The target is an SRPBCC family protein from Bacteroidota, or possibly one domain of it. Its site is a largely hydrophobic surface, formed by a methionine-rich helical stretch together with nearby loop and strand residues.

Target sequence: MTEIKSNKSCITMPISEVYAYLSVPANYEVLMPSTVRSFIATDDSATLDIQGLGSVVLAITERNEPTNIVMLPQNKVPFKFDLQWHLKSLSENETEVQAVINAELNFMMKMMAEKLLTDFLNVQVHKLSGHLK

Starting design, a 78-residue minibinder: SSKRVRIKVEGYVLILKPYRDKDGKVKLFLRAISPDGKVKTEVFDEEEWRAFLTIMRARPGLQEAAKALEALIKELLN

The two are predicted to dock like this:
């Protein structure tokens, strides 16, 4: 299992509010990089059309309030993975966030995918921080 | 006569050679040459090289190489 981590970012907002924002799949649309060509959300899932990867349906399968959200693909994907958000309260109005992908990748696929997936996560963390301040 | 695709990724040179094994299955032979000259090899089955192609298509700068590799594989499948 390959662990791919975003940068950690600090959001000037209480952890409960950051968690509530990330618990709504529709809120992820503004966080997507340009490689996501379409985005459709339900209450618990998002369907992403990702250039090169095709369609991925990500569902929130664990809601560990206020610190952790786990998403799993619901359709056939080229490799097995999960996507998680980790939140840590630094103070009453400061929350540290980090996104993580855990993927089943061998050495050659890891070499090809690691930067691509890292950049994908970093775009989301960057946009989240800008959007929520 | 030897058909292969060569790419550069993360300082590595990858040589990608699809072939048909003794059972008629299309496999992908991969050779990765590190910047310091160390060599690693792998053989991918169909599930693995389909995933690898998907990752290649997603990487900026590798779309042409992915098309070339896919074309070689299609020749073998026919």
């Amino acid at each position: 299992m390959t662990e791919i981590k975003s940068n950690k970012s600090c959001i000037t907002m209480p952890i409960s509010e950051v968690y509530a924002y990330l618990s709504v799949p529709a809120n992820y649309e503004v966080l997507m990089p340009s490689t996501v060509r379409s985005f459709i959300a339900t209450d618990d899932s998002a369907t992403l059309d990702i250039q090169g990867l095709g369609s991925v349906v990500l569902a929130i399968t664990e809601r560990n309030e206020p610190t952790n959200i786990v998403m799993l693909p619901q359709n056939k994907v080229p490799f097995k993975f999960d996507l998680q958000w980790h939140l840590k309260s630094l103070s009453e109005n400061e929350t540290e966030v980090q996104a993580v992908i855990n993927a089943e990748l061998n050495f050659m696929m890891k070499m090809m995918a690691e930067k691509l997936l890292t950049d994908f996560l970093n775009v989301q963390v960057h946009k989240l921080s800008g959007h929520l301040k | 006569s030897s058909k292969r695709v060569r790419i550069k990724v993360e300082g590595y040179v990858l040589i990608l050679k699809p072939y048909r094994d003794k059972d008629g299955k299309v496999k992908l032979f991969l050779r990765a040459i590190s910047p310091d000259g160390k060599v690693k090899t792998e053989v991918f089955d169909e599930e693995e090289w389909r995933a690898f192609l998907t990752i290649m298509r997603a990487r900026p700068g590798l779309q042409e190489a992915a098309k070339a590799l896919e074309a070689l594989i299609k020749e073998l499948l026919n």

The structures and binding effects described here may be reasonable, but all are computed and none is measured.

At the start, the binder's sheet lies against target F107, M108, M111 and M112. Its first helix meets target M109, M112 and A113, and extends to G52, L53, P78 and F79.

Trial 1, E10F, is predicted to impair binding severely. Binder E10 sits in a loop against target M111, and phenylalanine keeps that contact. Neighbouring binder V9 loses its own contact with M111, while binder F52 picks up target M108. The ring may disturb the loop's fit, but these small shifts do not explain so large a drop.

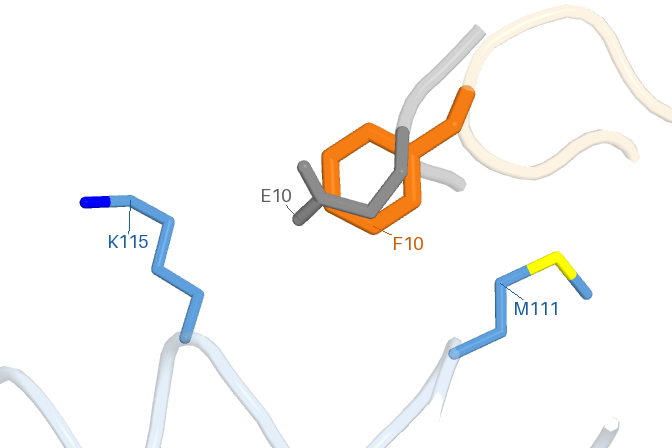
E10F beside target M111 and K115, with the old side chain in gray, the new one in orange and target residues in blue. Dashes in these pictures mark polar contacts in a single prediction; the description keeps to bonds found in a majority of the models.

In trial 2, E48A leaves predicted affinity about the same. The glutamate, on the binder's first helix, only grazes target N106 and M109. Alanine still brushes M109, and binder E42 gains a hydrogen bond to target N106. Such a marginal contact seems to cost little when trimmed, and the starting design stays in place.

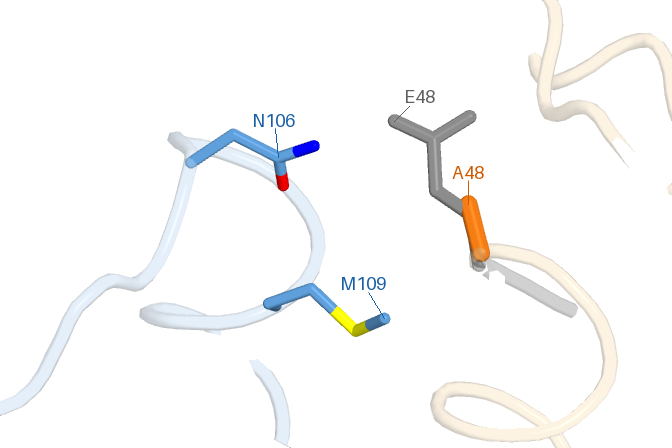
E48A with target N106 and M109.

Trial 3 makes A58M, and computed binding goes up. Alanine on the first helix reaches only target G52, whereas methionine also lies against L53 and L116. Elsewhere, binder F52 gains target M108 and binder R57 gains target G52. The long, flexible side chain probably covers hydrophobic surface that a methyl group leaves open. This becomes the best design so far, and M58 is carried forward.

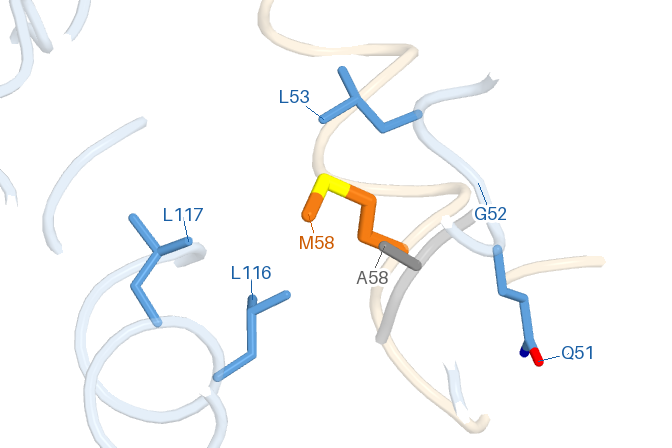
A58M among target Q51, G52, L53, L116 and L117.

With I55V in trial 4, predicted affinity decreases. Binder I55 projects from the first helix among target F79, M109, M112 and A113. Valine, one carbon smaller, no longer reaches F79, and binder E48 comes away from target M109. The substitution likely leaves a hydrophobic hollow underfilled, so isoleucine stays.

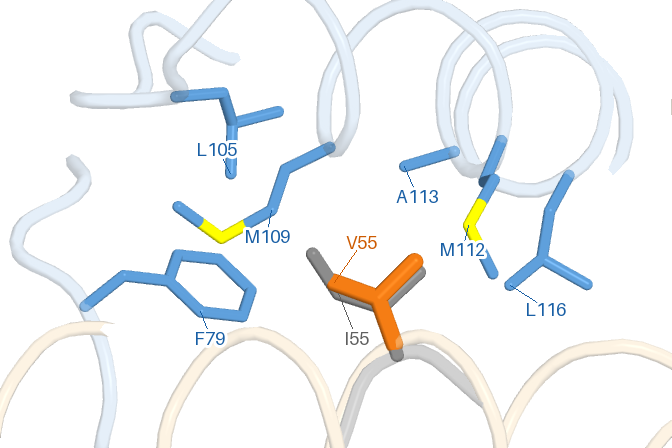
I55V surrounded by target F79, M109, M112 and A113.

Trial 5, E10M, has no clear effect on computed binding and is not kept. Methionine rests on target M111 as glutamate does. Binder L14 gains target M108, while binder I7, F52 and I55 lose target M112, M108 and F79, respectively. Taken with E10F, this suggests that extra hydrophobicity offers nothing in this loop, although a flexible chain is tolerated much better than a ring.

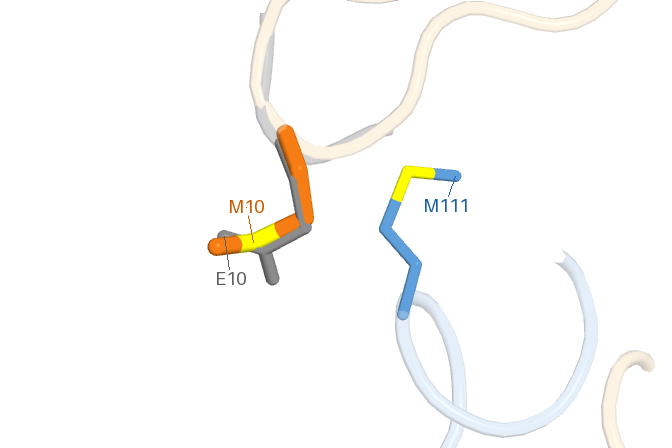
E10M next to target M111.

L14S, in trial 6, is expected to reduce affinity. Leucine on the binder's second strand lies against target M111. Serine gives that up and only skims M108, and binder F44 loses target N106. A small polar side chain is probably a poor partner for this methionine surface, and L14 is retained.

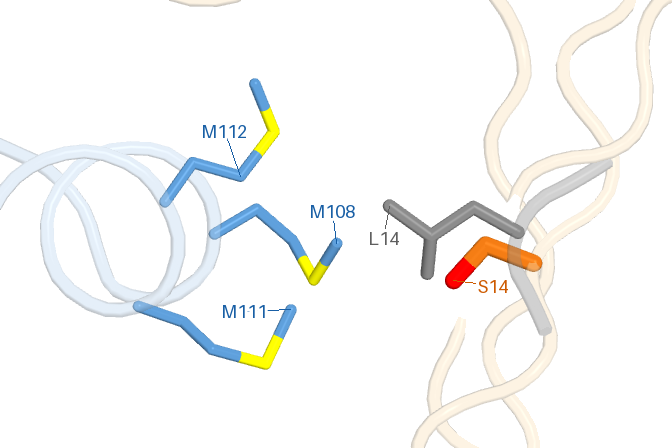
L14S facing target M108, M111 and M112.

Predicted affinity holds steady with K74Q in trial 7. The position is on the binder's second helix, where neither lysine nor glutamine makes lasting contact with the target. That fits the lack of response to removing the charge, and the best design so far is unchanged.

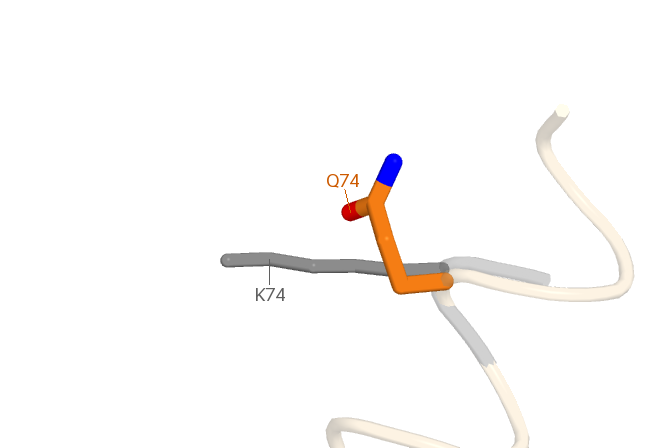
K74Q, with no target residue near enough to be drawn.

Trial 8 introduces I55Y, and computed binding goes down sharply. Isoleucine fits among target F79, M109, M112 and A113, but the tyrosine variant cannot be placed reliably on the target, so its contacts are unknown. A plausible reading is that the bulky, hydroxyl-bearing ring does not fit this nonpolar space. The substitution is dropped.

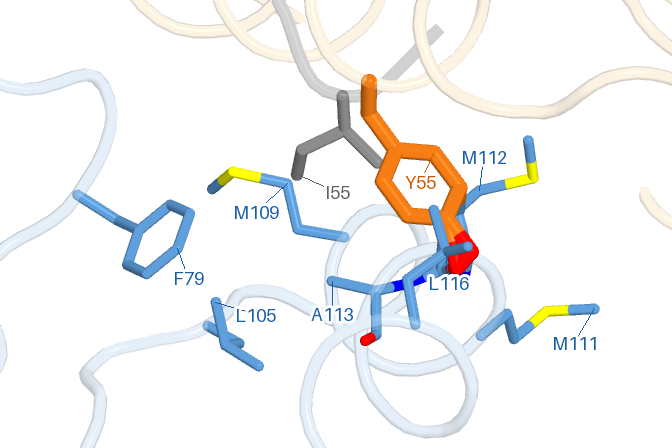
I55Y with target F79, L105, M109, M112, A113 and L116.

In trial 9, M58L is predicted to impair binding. Leucine keeps target G52 but loses L53 and L116, the very partners that methionine adds over alanine. Binder E48 and A51 also lose target M109, and binder T54 loses target P78. Hydrophobicity alone appears insufficient here, with the reach of an unbranched chain the likely difference. M58 remains.

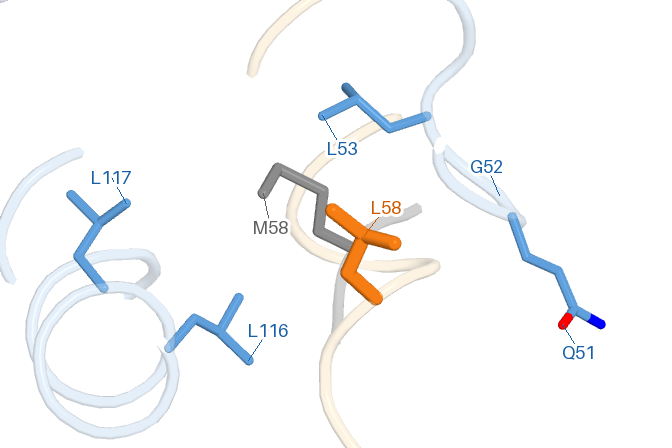
M58L near target G52, L53 and L116.

Trial 10, R59Y, lowers predicted affinity. Binder R59, in the loop after the first helix, both leans on target M112 and donates a hydrogen bond to its backbone. Tyrosine preserves the packing without the bond. Binder I7 and M56 also lose M112, and binder I55 loses target A113. The arginine, which is kept, may act as an anchor for the surrounding hydrophobic contacts.

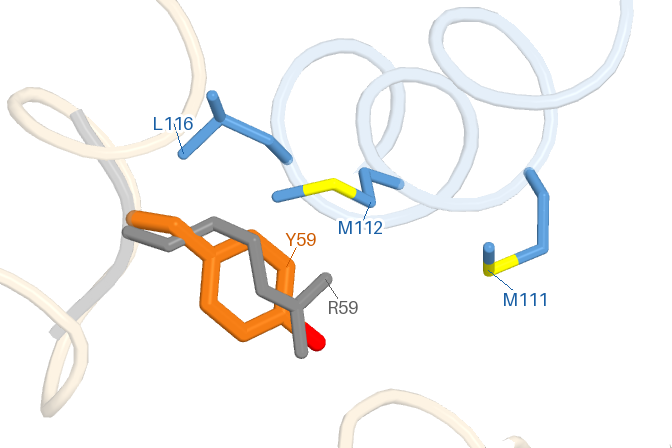
R59Y beside target M111, M112 and L116.

R57Q in trial 11 leaves computed binding essentially level. At this first-helix position, arginine and glutamine both touch target G52, and the variant adds a contact between binder A51 and target F79. Resting against a glycine does not appear to require a positive charge. The substitution is not carried forward.

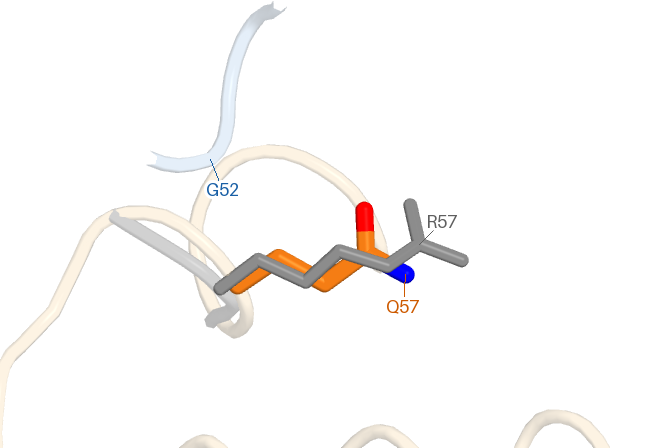
R57Q next to target G52.

Trial 12, I55E, is expected to reduce affinity greatly. In place of isoleucine's fit against target F79, M109, M112 and A113, there is no dependable bound arrangement to inspect. Burying a carboxylate among nonpolar side chains means stripping away its water without supplying a polar partner, which is the likely penalty. Isoleucine again stays.

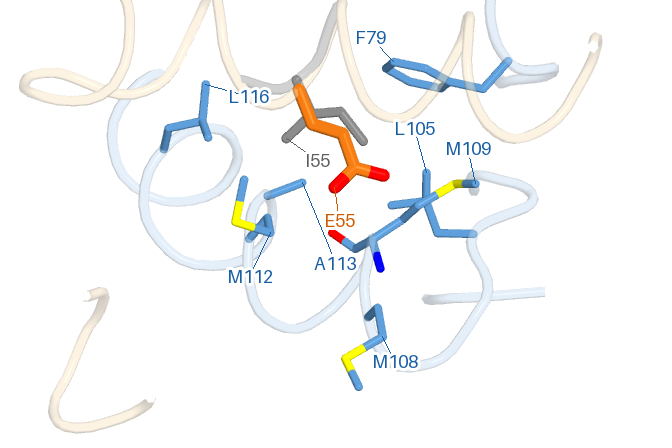
I55E laid onto the earlier design's pose, with target F79, M109, M112 and A113.

With A51F in trial 13, computed binding goes down. Alanine on the first helix touches target P78 and M109, and phenylalanine adds L53, F79 and A113. Binder E42 and E47 gain target N106 and K76, respectively, and binder T54 forms a hydrogen bond to the backbone of target G52. Against this, binder F44 and F52 both lose target M108, and T54 loses target P78. The ring may win its new contacts by shifting the binder away from more valuable ones, so A51 is retained.

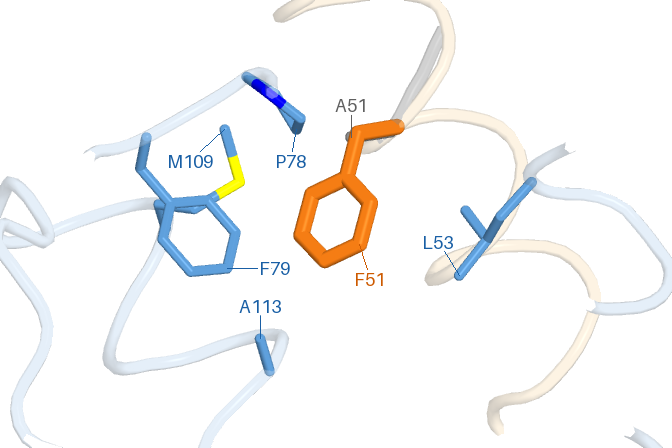
A51F with target L53, P78, F79, M109 and A113, the old binder laid onto the new pose.

In trial 14, K40I is predicted to improve binding. Binder K40, on the fourth strand, touches target F107 in the starting design, but it has no persistent target contact in the best design so far, and neither does isoleucine. The contacts therefore do not explain the gain. One possibility is that isoleucine, a β-branched residue well suited to strands, steadies the sheet. The design carrying A58M and K40I becomes the best design so far.

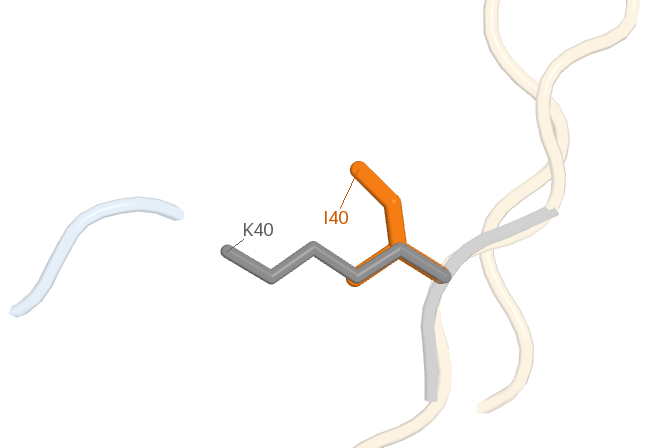
K40I, with no target residue close enough to appear.

Trial 15 repeats I55V, now alongside I40, and predicted affinity decreases steeply. As before, valine holds target M109, M112 and A113 but loses F79, and binder E48 loses target M109. Incomplete filling is again the likely cause, though the contacts do not show why the penalty is larger this time. The substitution is not kept.

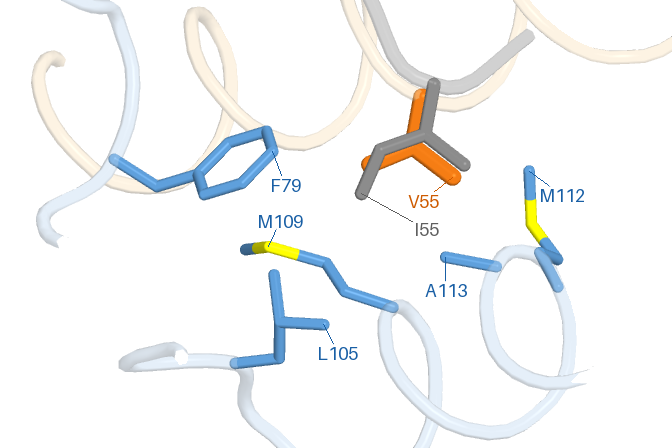
I55V among target F79, L105, M109, M112 and A113.

R59E, in trial 16, is expected to reduce affinity. Arginine's packing and backbone hydrogen bond at target M112 give way to glancing contacts with M112 and L116. A carboxylate cannot donate a hydrogen bond to a backbone carbonyl. Since tyrosine and glutamate both lose the bond and both fare worse, that interaction probably matters, and R59 stays.

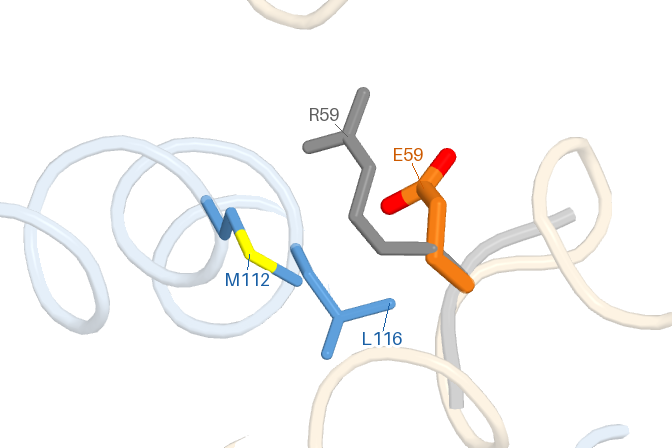
R59E near target M112 and L116.

The best design overall is that of trial 14, which carries A58M and K40I. It is predicted to bind far better than the starting design, and its interface is modelled with confidence.

Final sequence: SSKRVRIKVEGYVLILKPYRDKDGKVKLFLRAISPDGKVITEVFDEEEWRAFLTIMRMRPGLQEAAKALEALIKELLN

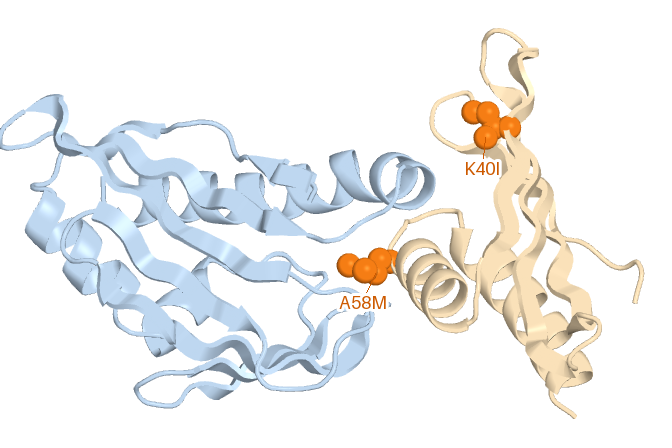
The whole final complex, with the target in pale blue, the binder in pale orange and the side chains introduced by K40I and A58M as orange spheres.

Against this target, the predictions favor a closely fitted hydrophobic face around target M108, M109, M111 and M112. Binder I7, V9, Y12, L14, L30, A32 and F44 supply it from the sheet, and F52, I55, M56 and L62 from the helices. Binder position 55 is especially demanding: isoleucine spans from the target's helix to F79, and the smaller, aromatic and charged replacements tried all lower predicted affinity. Position 58 does best with methionine, long and flexible enough to reach target L53 and L116. Position 59 favors arginine, with its hydrogen bond to the backbone of target M112, and position 14 favors leucine over a small polar residue. Isoleucine is preferred to lysine at position 40, although it makes no steady contact.

The predictions argue against aromatic rings at binder positions 10, 51, 55 and 59, even where a ring adds contacts, and against negative charge at 55 or 59. Positions 48, 57 and 74 tolerate the substitutions tried, with no expected gain in affinity.